Mutating a nanobody against a bacterial GGDEF domain

The starting design is a 126-residue nanobody modelled against a GGDEF domain-containing protein from an Actinomycetes bacterium.

Target: MKNITEIQNAIYFVNDGETDLLTGSMSPNLFNQFVRRDAELADRNGTKLAIISVKIKINELVPSEILDNQINTITSDVESLLIKLSFQLSKAIRQSDCLARTSKLGFWILVTYENINNLEVLISRILEKTSIPTVINFIPRSGNQTQLSWYENIDNSHFN

Starting nanobody: EVQLVESGGGLVQAGDSLRLSCTASGRTSNIRYMAWFRQAPGKEREFVSVIFWQYLVGDYADSVRGRFSISADSAKNTVYLQMNSLKPEDTAVYYCAVLESRGGRNPLDAENYDHWGQGTQVTVSS

The predicted pose of the binder on its target:
Amino acid sequence: MKNITEIQNAIYFVNDGETDLLTGSMSPNLFNQFVRRDAELADRNGTKLAIISVKIKINELVPSEILDNQINTITSDVESLLIKLSFQLSKAIRQSDCLARTSKLGFWILVTYENINNLEVLISRILEKTSIPTVINFIPRSGNQTQLSWYENIDNSHFN
Amino acid sequence: EVQLVESGGGLVQAGDSLRLSCTASGRTSNIRYMAWFRQAPGKEREFVSVIFWQYLVGDYADSVRGRFSISADSAKNTVYLQMNSLKPEDTAVYYCAVLESRGGRNPLDAENYDHWGQGTQVTVSS
Repeated sequence: MKNITEIQNAIYFVNDGETDLLTGSMSPNLFNQFVRRDAELADRNGTKLAIISVKIKINELVPSEILDNQINTITSDVESLLIKLSFQLSKAIRQSDCLARTSKLGFWILVTYENINNLEVLISRILEKTSIPTVINFIPRSGNQTQLSWYENIDNSHFN
Repeated sequence: EVQLVESGGGLVQAGDSLRLSCTASGRTSNIRYMAWFRQAPGKEREFVSVIFWQYLVGDYADSVRGRFSISADSAKNTVYLQMNSLKPEDTAVYYCAVLESRGGRNPLDAENYDHWGQGTQVTVSS
């Protein structure tokens, strides 16, 4: 029996090509299109881009031991927290920001910023508006960094 | 174990298009990258294109950038390579490959890949 891994495997993560069907946030495919567009614009006009990664701390939300008959209930509870988190994030970000569900437990937010203080204000607002234990990281885009290389850096930040 | 089956190869003329498919089966939950490599007669296997499976973002070798497009259908565990404006230089056996590891292995390097398909021939005549 696997406790947390079995919950993670069961969590609903399906989209229709545009919209995540659990949370209503952007799908990865739609998000990638906006990242490509915004990166091209940033290369022309010097705009700074970052991705803010927000991931649920599932270890703080579920029991350390899970009975087989609890799997469905705990999975549903985590899915409800993902829906709540998505809503809270959508209220904390600007209309120009893009919110996508990029993993079973996490979201990415594409943002533009002028200086680090603007980004820190946004991160503080996210922390203030969300009630669920999360890990928050952000990874600015470097110069002419490829989208794949940027995504590798973001993905790697989830596992250090 | 992951099994990979390629399809879509053939004989075409320069300027034509082809679409390759690669379907993964077996233990697919740990796929990190799916990639296309190619090998022309007398040459080393070279990188063509890769998709980061979790995020569906792709990258390309400079020789095919702008002509080839990689995409995926997650429901079918299938990656596609759309090859447009084909040139005789594109003639090769095309291989699908899977990289499962996390942490630092360069997805552009064929030696880092864990599972390989049997290959599909693409021949571009002038």

Numbering runs sequentially along each chain, without an antibody scheme. Every structure and binding outcome here is computed, not measured.

The nanobody sits against a largely helical surface. In CDR2, its Phe52, Tyr55, Val57 and Asp59 cover the target's Gln147 to Asp155 stretch, with Tyr55 also reaching target Thr102 and Trp108. Binder Tyr33 hydrogen-bonds to target Glu152, while binder Arg32 and Arg102 form salt bridges with target Asp155. Each variant is built on, and compared with, the best design so far, called the incumbent.

Problem: Up, down, or flat: predicted binding after Y33S+V50Y+D59L?

Solution: Far down. Binder Ser33 is probably too short for tyrosine's bond to target Glu152, and positions 50 and 59 both change beside target Leu148. The variant cannot be placed reliably, and no single mutation can be blamed.

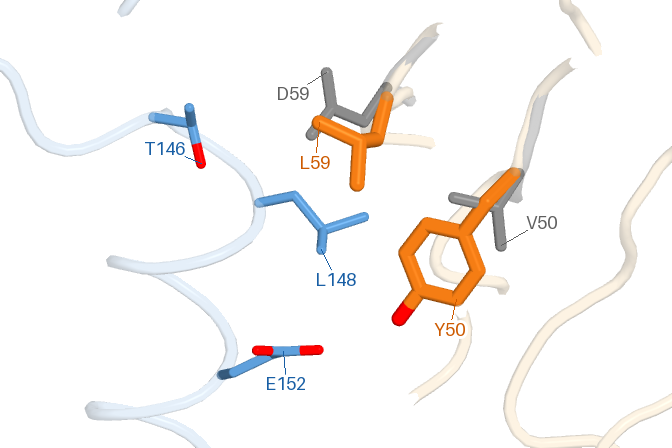
D59L and V50Y overlaid on the earlier pose near target Leu148 and Glu152, with old side chains gray, new ones orange and target residues blue. Dashes in these pictures mark polar contacts in a single prediction; the description keeps to bonds found in a majority of the models.

Problem: Identify the impact of F52R on predicted binding strength.

Solution: It decreases sharply. The binder's Phe52 lies against target Tyr151, Glu152 and Asp155. Despite the nearby acids, arginine yields no dependable placement, suggesting that this spot needs a flat, nonpolar ring.

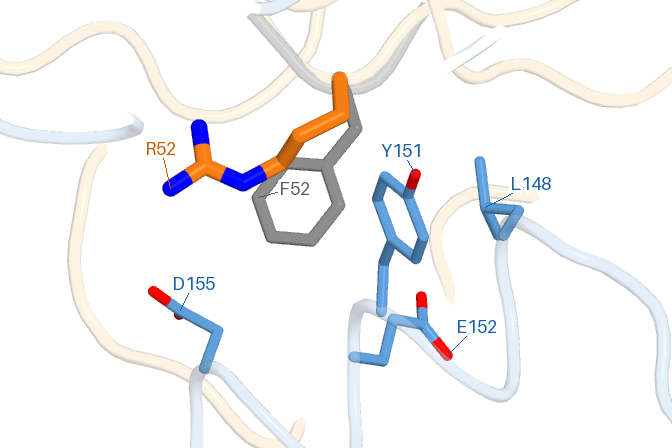
F52R overlaid on the earlier pose, with target Tyr151, Glu152 and Asp155.

Problem: With R102S, is the binder predicted to become less sticky?

Solution: No, about equally sticky. Serine gives up the salt bridge to target Asp155 and the contact with target Phe159, so both appear dispensable here. The incumbent stays.

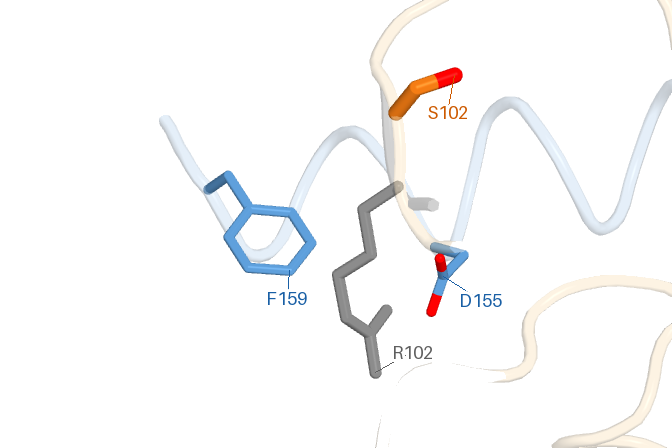
R102S with target Asp155 and Phe159.

Problem: Should I expect Y55D to leave binding intact, or change it?

Solution: Expect a large change for the worse. The binder's Tyr55 nestles against target Thr102, Trp108 and Tyr151 and hydrogen-bonds to target Asp155. Aspartate probably underfills that space while bringing like charges together, and the binding mode becomes uncertain.

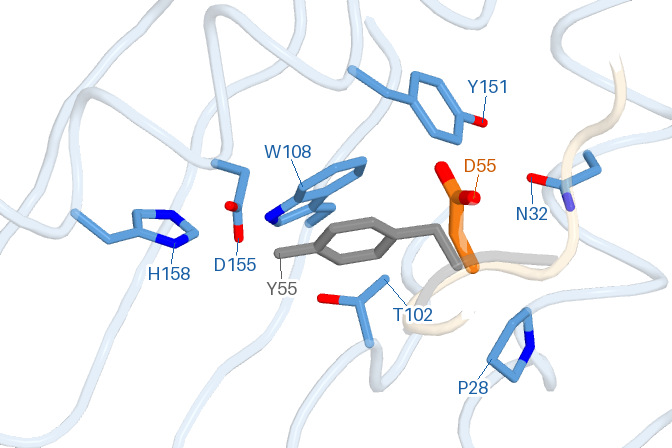
Y55D overlaid on the earlier pose, with target Trp108, Tyr151 and Asp155.

Problem: Up, down, or flat: predicted binding after Y55R?

Solution: Far down, with no reliable docking. Arginine could in principle pair with target Asp155, so losing the aromatic ring seems to matter more than charge.

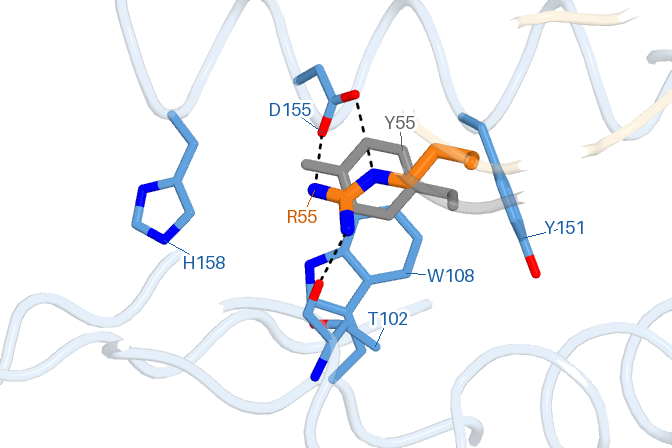
Y55R with target Trp108, Tyr151 and Asp155.

Problem: What does Y55E do to modelled binding strength?

Solution: It decreases greatly. Glutamate reaches farther than aspartate but offers target Trp108 and Tyr151 no ring either, which may be why the complex is again unresolved.

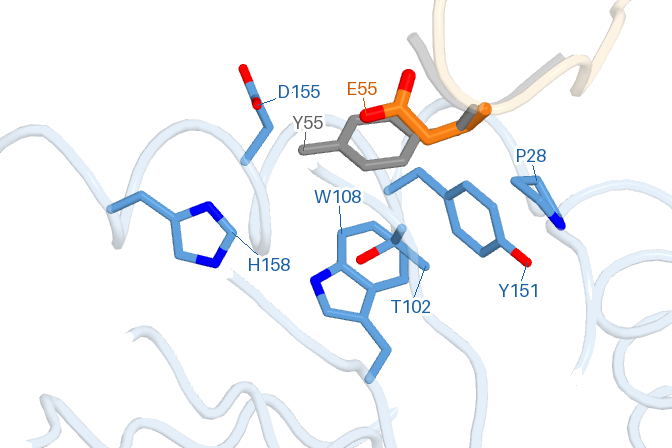
Y55E overlaid on the earlier pose, with target Trp108, Tyr151 and Asp155.

Problem: Does Y55S+L56H make the modelled binder less sticky?

Solution: Yes, much less, and its position is uncertain. Binder residues 55 and 56 originally hydrogen-bond to target Asn32 through their backbones. Losing tyrosine could explain the drop, but histidine's share is unknown.

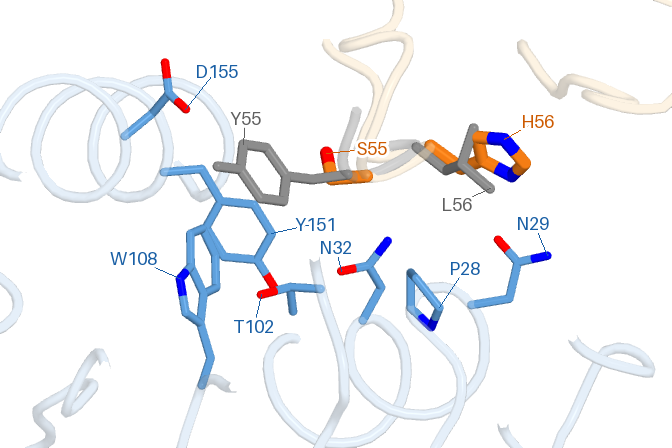
Y55S+L56H overlaid on the earlier pose, with target Asn32, Trp108 and Tyr151.

Problem: Should I expect D59S to preserve binding, or change it?

Solution: Expect a change for the worse. Binder Asp59 rests on target Leu148, whereas serine makes no lasting contact. Reach may matter here.

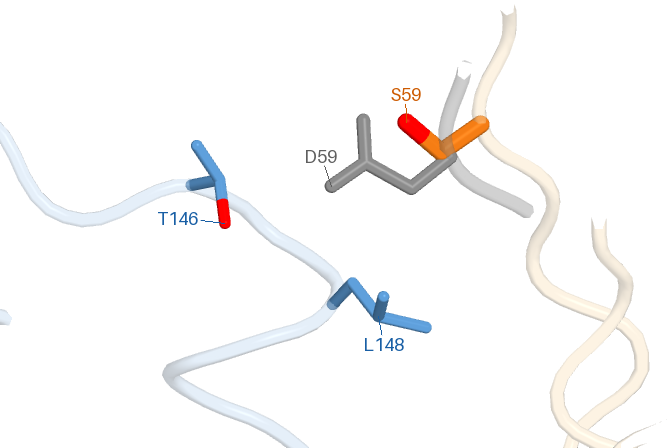
D59S with target Thr146 and Leu148.

Problem: Up, down, or flat: predicted binding after P107N?

Solution: Far up. In the binder's CDR3, Pro107 only grazes target Leu148 and Glu152. Asparagine's amide can donate a hydrogen bond and makes one to Glu152, a plausible source of the gain. This variant becomes the incumbent.

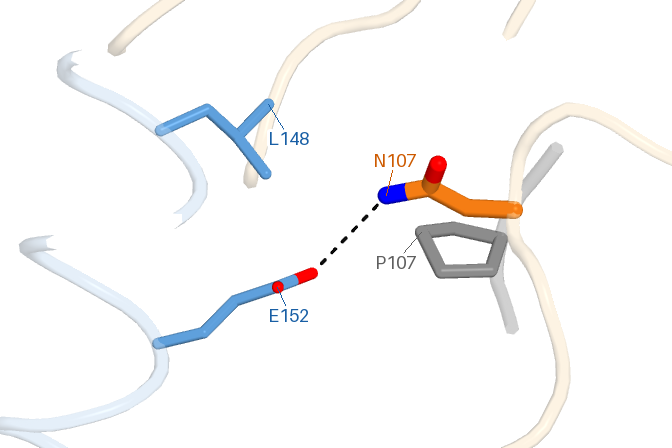
P107N with target Leu148 and Glu152.

Problem: Identify the effect of F52K+Y55K on predicted binding strength.

Solution: It decreases steeply, leaving no trustworthy complex. Both binder rings flanking target Tyr151 become flexible, charged chains, and attraction to the target's acids apparently cannot compensate.

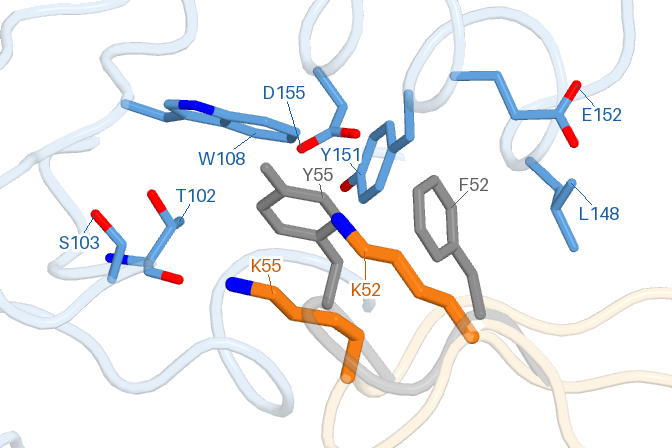
F52K+Y55K overlaid on the earlier pose, with target Trp108, Tyr151, Glu152 and Asp155.

Problem: With L56V+D59E, is the binder predicted to lose stickiness?

Solution: No, it is about equally sticky. Binder Val56 keeps the backbone bond to target Asn32, and binder Glu59 touches target Thr146 and Leu148, as aspartate does in the incumbent. Neither mutation is carried forward.

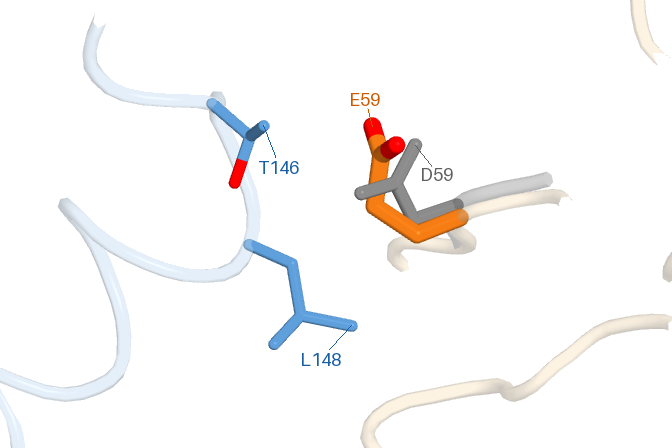
D59E with target Thr146 and Leu148.

Problem: Should I expect Y55Q+L56T+D59Y to leave binding intact?

Solution: Expect it to become much worse, with no settled placement. Glutamine removes the binder's ring beside target Trp108 and Tyr151. That fits the earlier losses at position 55, though the other mutations may contribute.

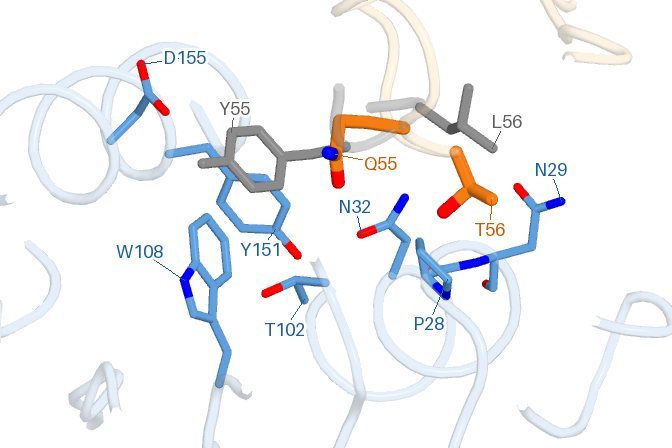
Y55Q+L56T overlaid on the earlier pose, with target Asn32, Trp108 and Tyr151.

Problem: Up, down, or flat: predicted binding after Y33F+V57L?

Solution: Up. The binder's larger Leu57 keeps valine's contacts with target Gln147, Leu148 and Tyr151 and also reaches target Asn32. Binder Phe33 still leans on target Glu152 without the hydrogen bond, and binder Arg102 loses its salt bridge. Fuller packing may outweigh these losses, but neither mutation is tested alone. Both enter the incumbent.

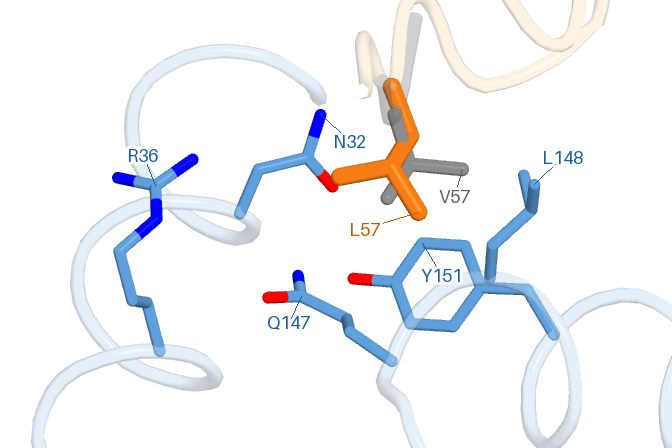
V57L with target Asn32, Gln147, Leu148 and Tyr151.

Problem: How does F52R+G103H affect computed binding strength?

Solution: It decreases sharply, and the docking is unreliable. Binder Gly103 has no stable contact to lose, while binder Phe52 covers target Leu148, Tyr151, Glu152 and Asp155. F52R, damaging alone earlier, is the likelier cause.

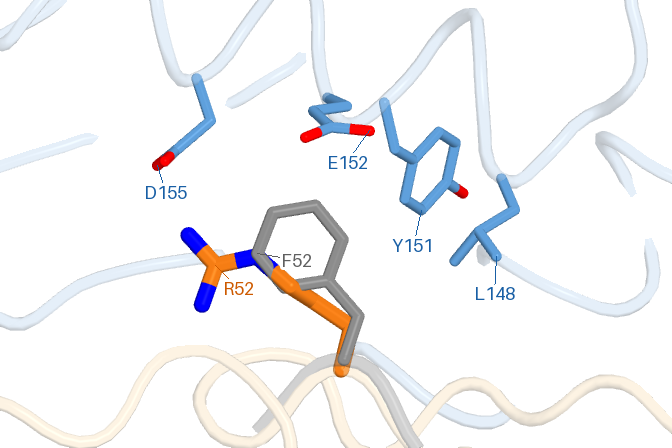
F52R overlaid on the earlier pose, with target Leu148, Tyr151, Glu152 and Asp155.

Problem: Does F52Y+Q54S+D59S make the modelled binder less sticky?

Solution: Yes, far less, with no clear binding mode. The binder keeps a ring at 52 but adds a hydroxyl, shortens Gln54, which bonds to the backbone of target Thr102, and repeats the unfavorable D59S. Their effects cannot be separated.

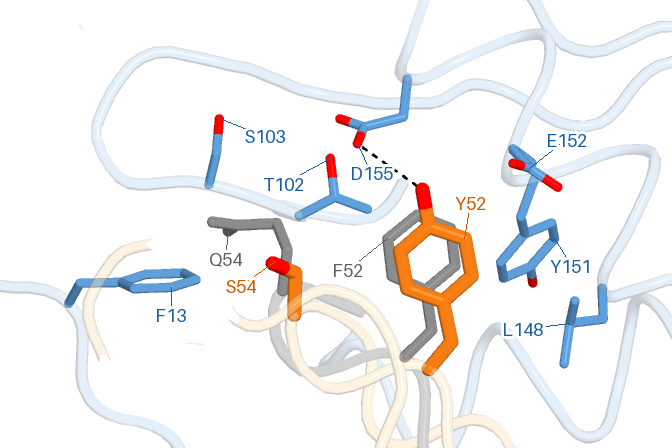
F52Y+Q54S with target Thr102, Tyr151 and Glu152.

Problem: Should I expect F52K+Q54N+D59I to preserve binding, or change it?

Solution: Expect a large change for the worse. The binder loses its ring at 52, and Asn54 may fall short of target Thr102. Binder Asp59 only brushes target Leu148 in this incumbent. With the variant's placement uncertain, these explanations are tentative.

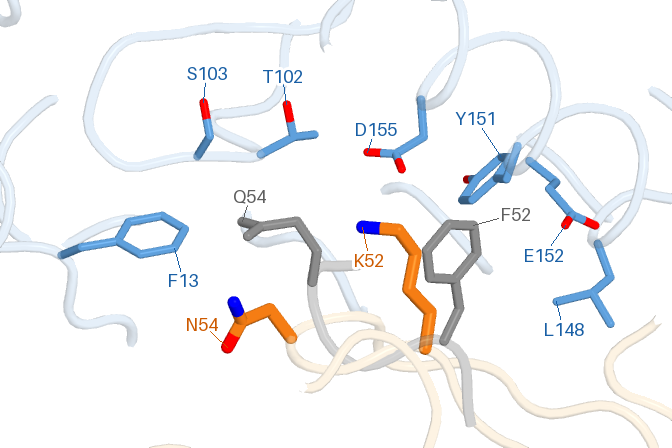
F52K+Q54N overlaid on the earlier pose, with target Thr102, Tyr151 and Glu152.

Problem: Up, down, or flat: predicted binding after S101G+G103D+N107P?

Solution: Up. Binder positions 101 and 103 make no steady contact before or after. Binder Asn107 has already lost its bond to target Glu152, and proline skims the surface similarly. Binder Arg102 regains target Asp155 and Phe159, perhaps through a reshaped loop, but R102S mattered little earlier, so the contacts do not fully explain the gain. All three mutations are kept.

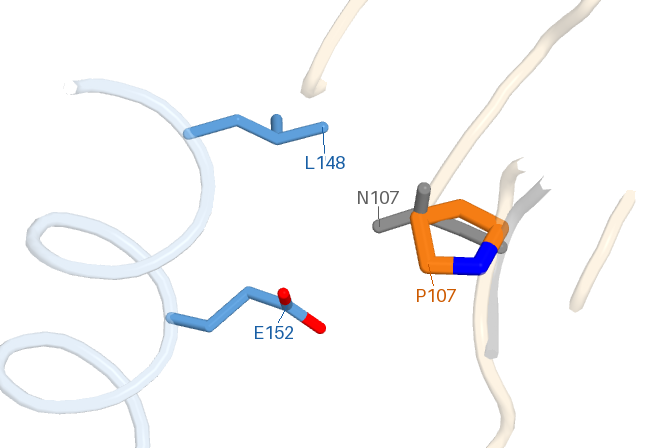
N107P with target Leu148 and Glu152.

This last variant is the best overall, with a confidently modelled interface and predicted binding far better than the start. With proline restored at 107, its net mutations are Y33F+V57L+S101G+G103D.

Final nanobody: EVQLVESGGGLVQAGDSLRLSCTASGRTSNIRFMAWFRQAPGKEREFVSVIFWQYLLGDYADSVRGRFSISADSAKNTVYLQMNSLKPEDTAVYYCAVLEGRDGRNPLDAENYDHWGQGTQVTVSS

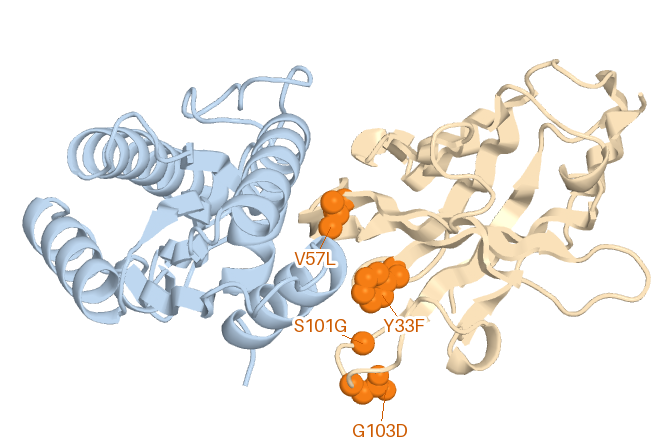
The final complex, with the target pale blue, the binder pale orange and side chains that differ from the start as orange spheres.

The predictions favor a binder whose CDR2 carries the interface: phenylalanine at 52 against target Leu148 and Tyr151, and tyrosine at 55 among target Trp108, Tyr151 and Asp155. They also favor leucine at 57 together with phenylalanine at 33. Around this core, the final model retains binder Gln54 bonded to target Thr102, the backbone of binder residues 55 and 56 bonded to target Asn32, and binder Arg32 paired with target Asp155. CDR3 appears more adaptable, with gains that depend on context. The predictions argue against shortening position 59 to serine and, above all, against trading the rings at 52 and 55 for charged or small polar side chains, even when the charge complements the target's acids.